The binder covers a largely helical surface of the DNA starvation/stationary phase protection protein from Thalassobaculum sp., running from a cluster of acidic side chains, past a lysine, to an exposed tryptophan.

Target sequence: MTRNTDPVVKALEQALADTFALALKTQTYHWNVVGPNFYGLHNLFEEQYTDGFAAVDELAERIRALDAPAPGGLAAFKEIAQIADPKNGIDAKGMIDDLIDSNETISKSLKAGVETAEENRDPSTADMLTARVTVHDKATWMLRSLRG

Starting design, an 81-residue minibinder: MSIIERFAEEVRELIREFKGRDFRELLAVFDEIKDRAIEEMIERADRARPLSPRERRRARWPLMDEAYEIFFDVFDEVRSQ

Structure prediction before any mutation:
Amino acid sequence: MTRNTDPVVKALEQALADTFALALKTQTYHWNVVGPNFYGLHNLFEEQYTDGFAAVDELAERIRALDAPAPGGLAAFKEIAQIADPKNGIDAKGMIDDLIDSNETISKSLKAGVETAEENRDPSTADMLTARVTVHDKATWMLRSLRG
Amino acid sequence: MSIIERFAEEVRELIREFKGRDFRELLAVFDEIKDRAIEEMIERADRARPLSPRERRRARWPLMDEAYEIFFDVFDEVRSQ
């Protein structure tokens, strides 16, 4: 009865909050990016936050499928998330660097979540989080490619 | 030639052919080539000794890391020529 802190649910909550925070940060940089590579960065950021916001819904639904309430709201997400708010007054290179750092942080956390799901015999969650690792590692590669 | 060696040569040819083209198209084509090469390597390993789902998950991550490393190495190589 005191198992209201299911390790798999905790891993999904971390993934959910981080994914939301990163999607919002990426969208903020999409609004504000300027410079010679504007169209490339503007479009890439849109693709990445669009995927991120869709993933937020999927992660929350998985938490509900495990019979746990999905956390929500800016205060709750900020408390859980490892991903910081967007930085003010930075150029495109700074935005790219911040996004690379953020995607690498989430990828590491997601890999830990995959291990937790496997240890708790939840292959569906393990598969879901593995797919998210793939997405964030690809995002890092694309960002590095455009940083030059 | 191993699968990874063939992949590296395919990436080299790709980067040479994309001179003056849309860089996002280059990345998209690379991604397709990478996915095919990784799947081929995993399927070959699985035929030799069936992989559990856990083993299959872990196999992909280092292969992706290697593929991205090859991309940057080849990209730098071709640009320096």

Binder helix 3 runs from the acidic patch around target Glu118 and Asp127 to target Trp141, while helix 2 lies alongside it, over target Lys138, Trp141 and Ser145. All structures and binding outcomes here are computational predictions, not measurements.

Each candidate makes one replacement in the template, the best design so far. Only a predicted improvement changes the template.

## Candidate 1: position 31

Binder aspartate 31 goes to tyrosine. The aspartate, on helix 2, rests against target Lys138 and forms a salt bridge with it. With tyrosine introduced, predicted affinity falls sharply. The complex cannot be modelled reliably, so the new contacts are unknown. Losing the charge pair and adding a bulky ring may both contribute.

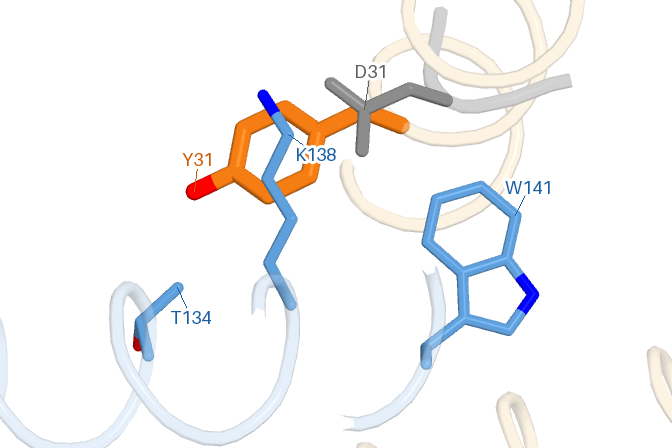
Aspartate 31 to tyrosine, with the old side chain gray, the new one orange, and target Thr134, Lys138 and Trp141 blue. The close-ups each come from a single predicted structure, whose polar contacts are dashed; a bond that most other predictions lack is treated as absent in the text.

## Candidate 2: position 57

Binder arginine 57 goes to tyrosine. This helix 3 arginine forms salt bridges with target Glu118 and Asp127, touches Ala126 and Thr130, and hydrogen-bonds to the Pro123 backbone. If the replacement is made, the binder is expected to bind far worse. No dependable placement emerges. The acidic patch probably needs a positive charge, which tyrosine lacks.

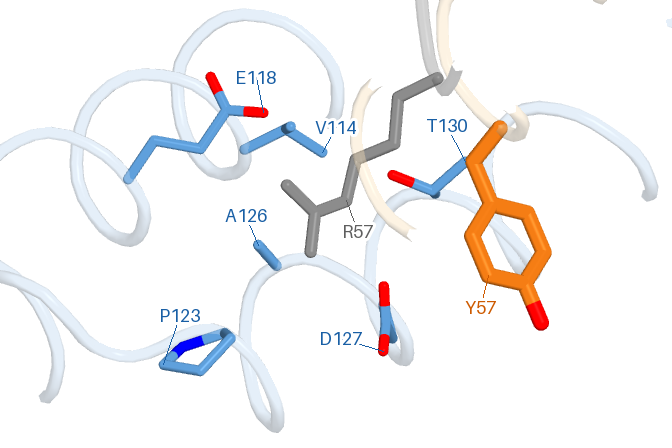
Arginine 57 to tyrosine, overlaid on the template's pose, with target Val114, Glu118, Pro123, Ala126, Asp127 and Thr130.

## Candidate 3: position 54

Binder arginine 54, a turn earlier, lies against target Glu118 and pairs with its charge. Changing arginine 54 to tyrosine is likely a major setback for predicted binding. The binder's position becomes uncertain, suggesting that this salt bridge matters even though other arginines reach the same glutamate.

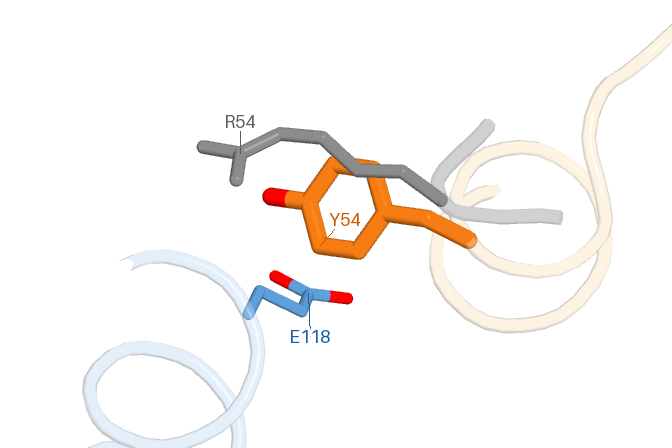
Arginine 54 to tyrosine, overlaid on the template's pose, with target Glu118.

## Candidate 4: position 71

Binder phenylalanine 71, on helix 3, sits against target Trp141. The phenylalanine 71 to arginine variant is predicted to be a much weaker binder than the template. It has no trustworthy bound structure. A flexible, charged side chain is presumably a poor substitute for a ring covering the tryptophan.

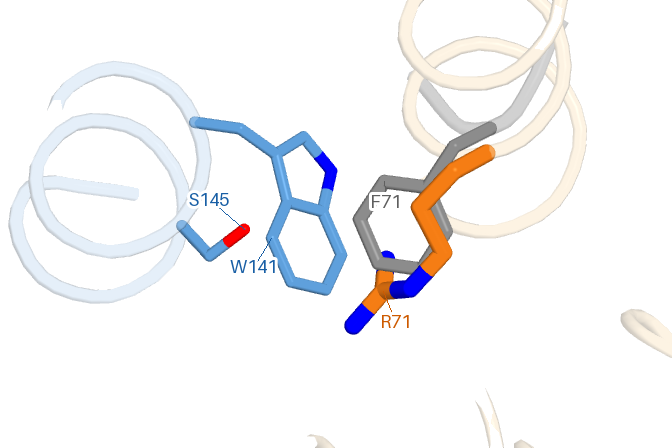
Phenylalanine 71 to arginine, with target Trp141 and Ser145.

## Candidate 5: position 24

Binder arginine 24 goes to lysine. From helix 2, the arginine makes a salt bridge to target Glu47. With lysine in place, computed affinity falls. Lysine keeps the same bridge, so the contacts do not explain the loss.

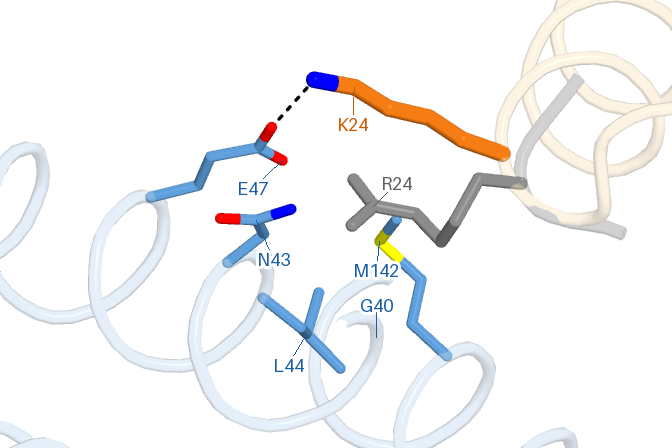
Arginine 24 to lysine, with target Gly40, Asn43, Leu44, Glu47 and Met142.

## Candidate 6: position 72

Binder phenylalanine 72 goes to alanine. Its ring, on helix 3, spans target Trp141, Arg144 and Ser145. If this replacement is made, the binder is predicted to bind much worse. Alanine holds no lasting contact with the target, and its methyl group is probably too short to bury that surface.

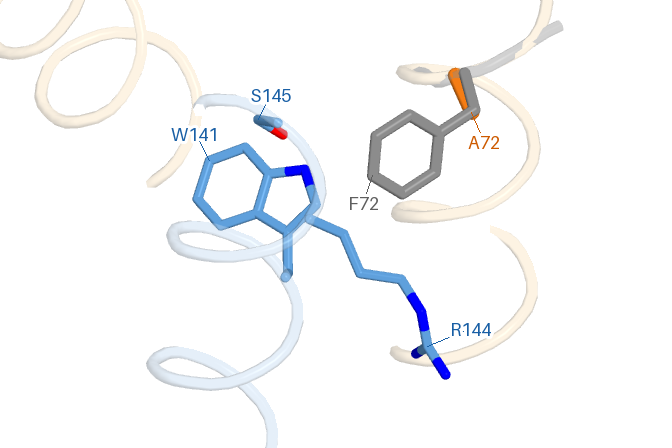
Phenylalanine 72 to alanine, with target Trp141, Arg144 and Ser145.

## Candidate 7: position 27

Binder leucine 27, on helix 2, presses against target Trp141 and Ser145. Leucine 27 to glycine is likely a severe setback for modelled binding. Glycine only grazes Trp141. Elsewhere, binder Tyr68 gains target Asp137, and binder Arg57 loses target Ala126. Removing the side chain probably leaves a gap, and glycine may also loosen the helix.

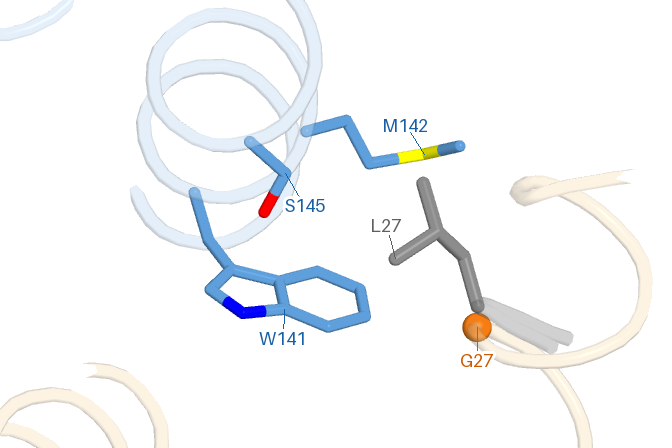
Leucine 27 to glycine, with target Trp141, Met142 and Ser145.

## Candidate 8: position 71

Binder phenylalanine 71 goes to leucine, exchanging the ring against target Trp141 for a smaller hydrophobic group. This variant is computed to be a far weaker binder than the template. Leucine makes no persistent target contact. Binder Leu27 loses target Trp141 and Ser145, and binder Phe23 loses Ser145, although binder Tyr68 gains target Lys138. Since arginine also fares badly here, the ring's size and shape seem important, perhaps for seating helix 2 as well.

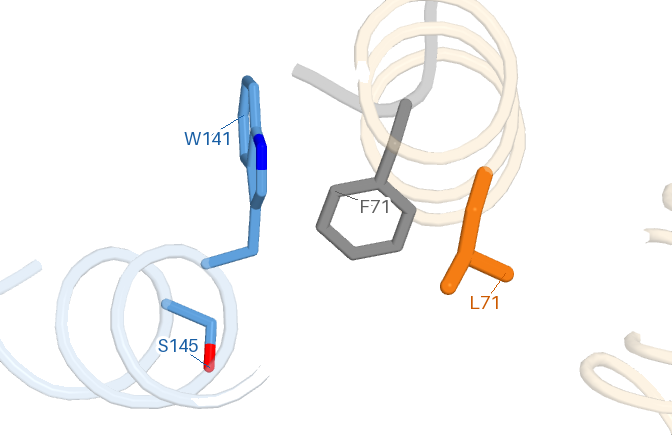
Phenylalanine 71 to leucine, with target Trp141 and Ser145.

## Candidate 9: position 68

Binder tyrosine 68 goes to glutamine. The tyrosine is another helix 3 ring touching target Trp141. With glutamine introduced, predicted affinity drops steeply. No reliable bound arrangement is found. A smaller, polar amide probably cannot replace the broad aromatic surface.

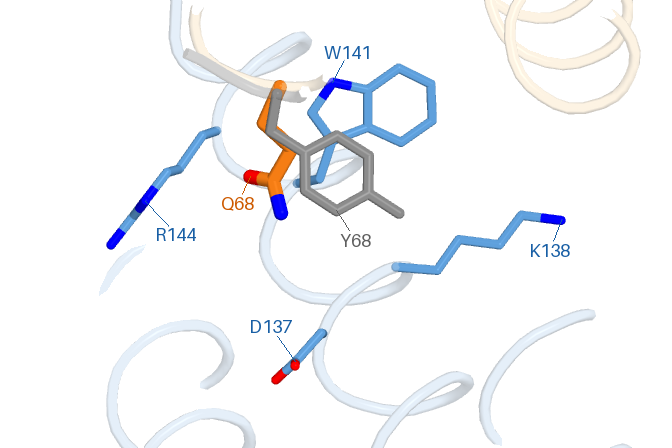
Tyrosine 68 to glutamine, with target Asp137, Lys138, Trp141 and Arg144.

## Candidate 10: position 72

Binder phenylalanine 72 goes to methionine, putting a flexible nonpolar chain where the ring meets target Trp141, Arg144 and Ser145. If this is done, the binder is expected to bind far worse. Methionine merely brushes those residues, while binder Trp61 picks up target Thr130. Together with the alanine result, this suggests that the site needs a broad, rigid side chain.

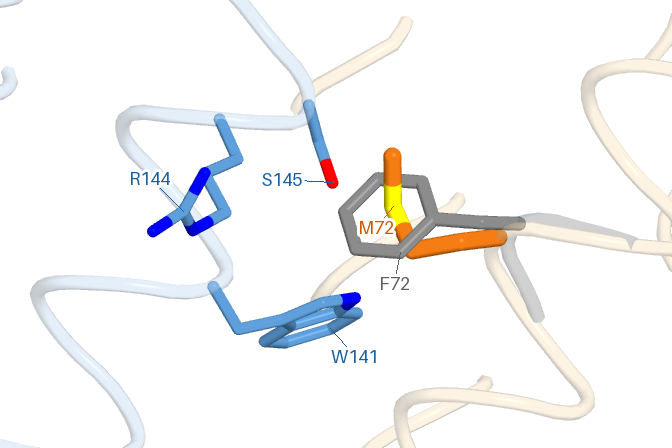
Phenylalanine 72 to methionine, with target Trp141, Arg144 and Ser145.

## Candidate 11: position 68

Binder tyrosine 68 goes to phenylalanine, removing the hydroxyl from a ring that touches target Trp141. The replacement is likely an improvement in predicted binding. Phenylalanine keeps Trp141 and also lies against target Asp137 and Lys138. Unlike glutamine, it preserves the ring, which may settle closer without a hydroxyl that is costly to bury. This candidate becomes the template.

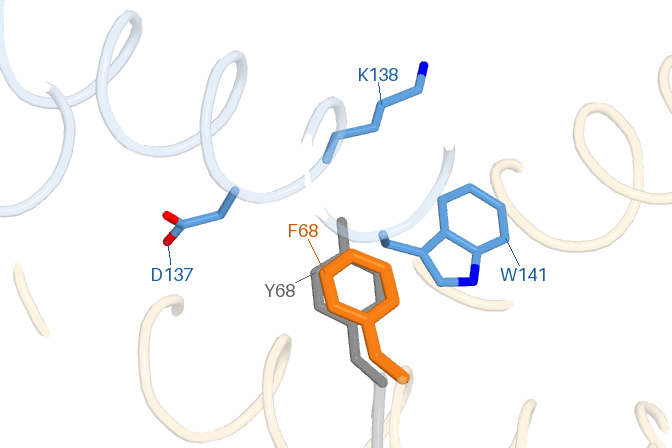
Tyrosine 68 to phenylalanine, with target Asp137, Lys138 and Trp141.

## Candidate 12: position 61

Binder tryptophan 61, on helix 3, rests on target Lys111 and Val133 in this template. The tryptophan 61 to phenylalanine variant is predicted to be a much weaker binder. The smaller ring keeps those contacts and adds target Thr130, and binder Arg58 gains a salt bridge to target Glu115. These contacts do not account for the drop, though tryptophan may bury more surface.

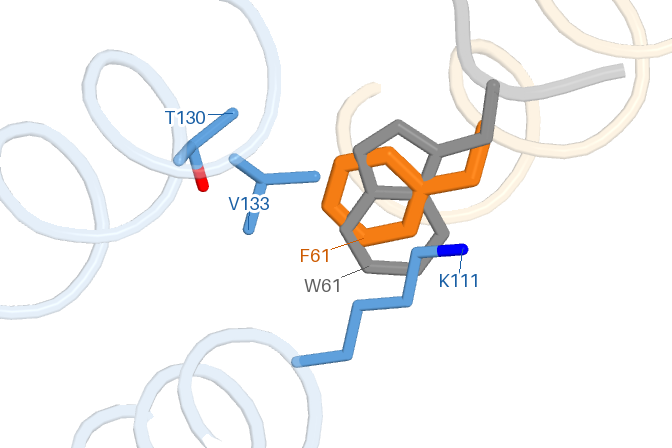
Tryptophan 61 to phenylalanine, with target Lys111, Thr130 and Val133.

## Candidate 13: position 31

Binder aspartate 31 goes to histidine, replacing the carboxylate paired with target Lys138. With histidine introduced, modelled affinity falls a long way. The binder cannot be placed with confidence. Neither histidine nor tyrosine supplies a negative charge, and both are larger, so a compact acid appears to suit this spot.

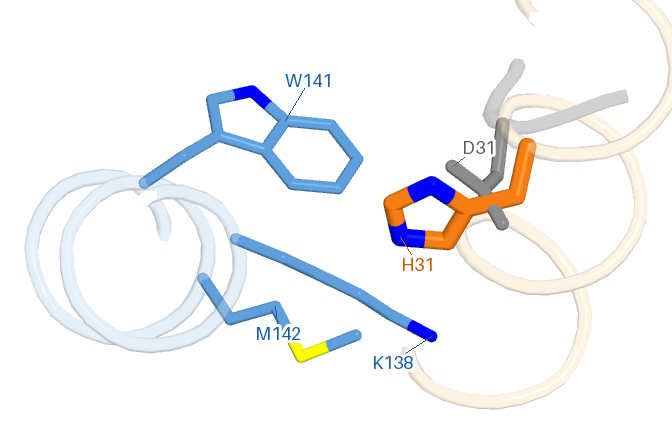
Aspartate 31 to histidine, with target Lys138, Trp141 and Met142.

## Candidate 14: position 6

Binder arginine 6 goes to glutamine. The arginine sits on helix 1 and has no sustained contact with the target. If the replacement is made, the binder is predicted to bind about equally well. Glutamine also stays off the interface, which probably explains the result, although binder Arg54 no longer lies closely against target Glu118. The template keeps Arg6.

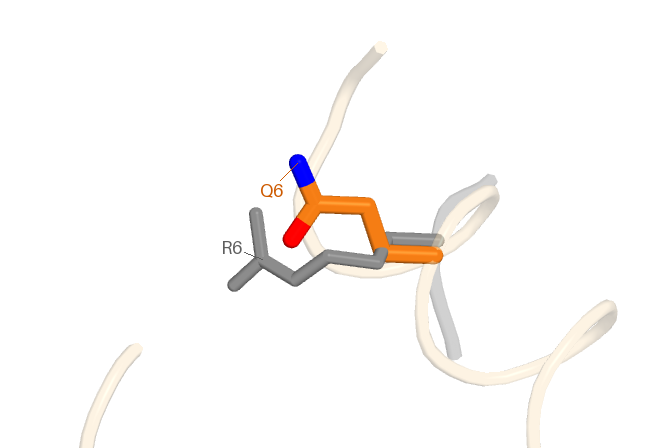
Arginine 6 to glutamine, with no target residue near enough to draw.

## Candidate 15: position 24

Binder arginine 24 goes to leucine, putting a nonpolar side chain in place of the charged partner of target Glu47. This is likely an improvement in computed binding. The salt bridge disappears and leucine settles against target Gly40. Glycine leaves room on a helix surface, and covering it may be worth more than the charge pair offered by arginine or lysine. Leu24 joins Phe68 in the template.

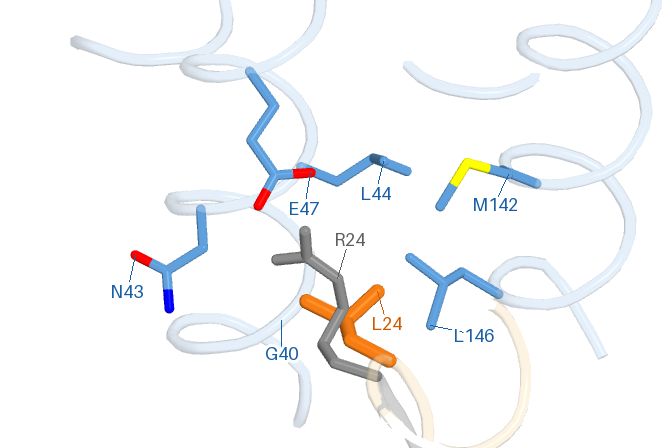
Arginine 24 to leucine, with target Gly40, Asn43, Leu44, Glu47, Met142 and Leu146.

## Candidate 16: position 64

Binder methionine 64, on helix 3, leans on target Thr134. The methionine 64 to isoleucine variant is expected to be a far weaker binder than the template. Isoleucine hardly reaches Thr134, and binder Leu24 loses target Gly40, while binder Arg57 gains target Thr130. The shorter, branched side chain may fit poorly and shift the binder.

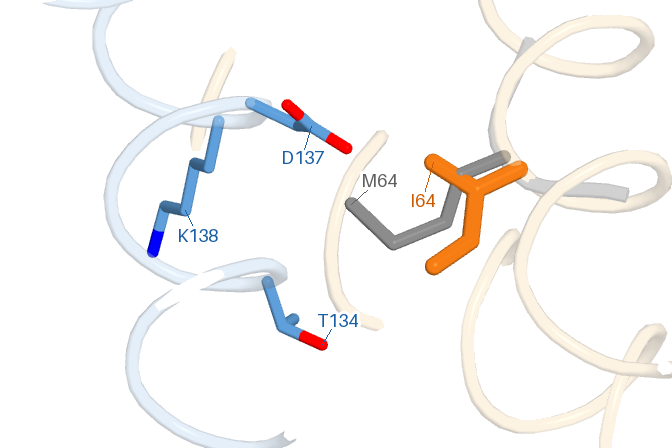
Methionine 64 to isoleucine, with target Thr134, Asp137 and Lys138.

## Candidate 17: position 34

Binder lysine 34 goes to methionine. The lysine, on helix 2, has no regular partner on the target. With methionine introduced, predicted affinity rises. Methionine lies against target Lys138, which also gains a contact with binder Met64 and a salt bridge with binder Asp35. Trading a positive charge for nonpolar surface probably accommodates the target lysine better, even though the like charge of binder Arg60 is now close by. Met34 enters the template.

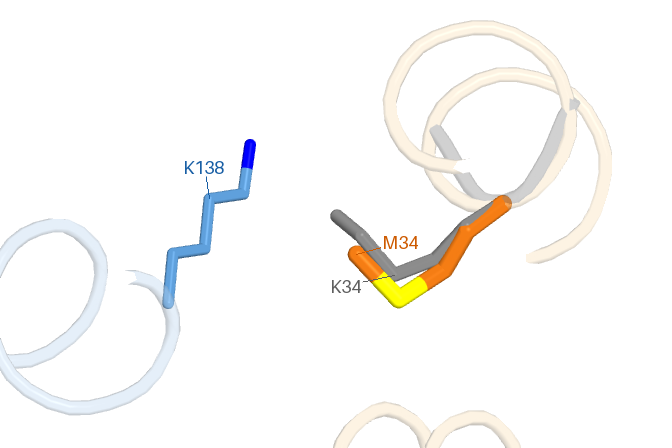
Lysine 34 to methionine, with target Lys138.

## Candidate 18: position 61

Binder tryptophan 61 goes to phenylalanine, this time in a template carrying Leu24 and Met34. The tryptophan still touches target Lys111 and Val133. If the replacement is made, the binder is predicted to bind worse, though by less than in candidate 12. Phenylalanine again keeps those contacts and adds target Thr130, leaving the loss unexplained. Both results suggest a preference for the larger ring.

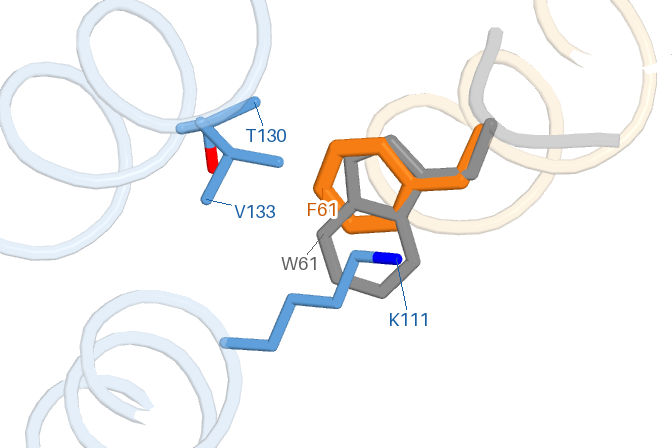
Tryptophan 61 to phenylalanine, with target Lys111, Thr130 and Val133.

## The resulting design

The best design is candidate 17, which combines tyrosine 68 to phenylalanine, arginine 24 to leucine and lysine 34 to methionine. It is predicted to bind far better than the starting design, and its interface is modelled with confidence.

Final sequence: MSIIERFAEEVRELIREFKGRDFLELLAVFDEIMDRAIEEMIERADRARPLSPRERRRARWPLMDEAFEIFFDVFDEVRSQ

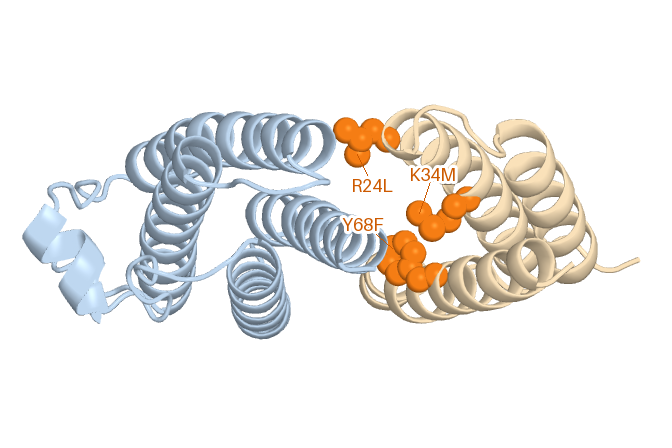
The whole final complex, with the target pale blue, the binder pale orange, and side chains that differ from the start as orange spheres.

## What this target wants from a binder

The predictions favor a close-fitting hydrophobic enclosure around target Trp141, built from binder Leu27, Phe30, Phe68, Phe71 and Phe72. Phenylalanine is the best residue tried at 68, 71 and 72, and position 27 appears to need a substantial side chain. Phe30 is untested, as is Phe23 on nearby target Ser145 and Leu146. At binder position 24, leucine against target Gly40 and Leu44 is favored over a salt bridge to Glu47.

Target Lys138 appears to want acids for its charged tip and nonpolar neighbors for its carbon chain. Binder Asp31 and Asp35 supply the former, and Met34, Met64 and Phe68 the latter. At the acidic patch around target Glu118 and Asp127, the predictions favor keeping binder Arg54 and Arg57, though only tyrosine is tried in their place. Beside them, binder position 61 does better with tryptophan than with phenylalanine over target Lys111 and Val133.

The changes to avoid, by these predictions, are shrinking the side chains around target Trp141 or making them polar, putting rings in place of the charged residues at binder positions 31, 54 and 57, and assuming that hydrophobic residues are interchangeable. Phenylalanine at 61, isoleucine at 64, leucine at 71 and methionine at 72 all look conservative, yet each lowers the binder's computed affinity.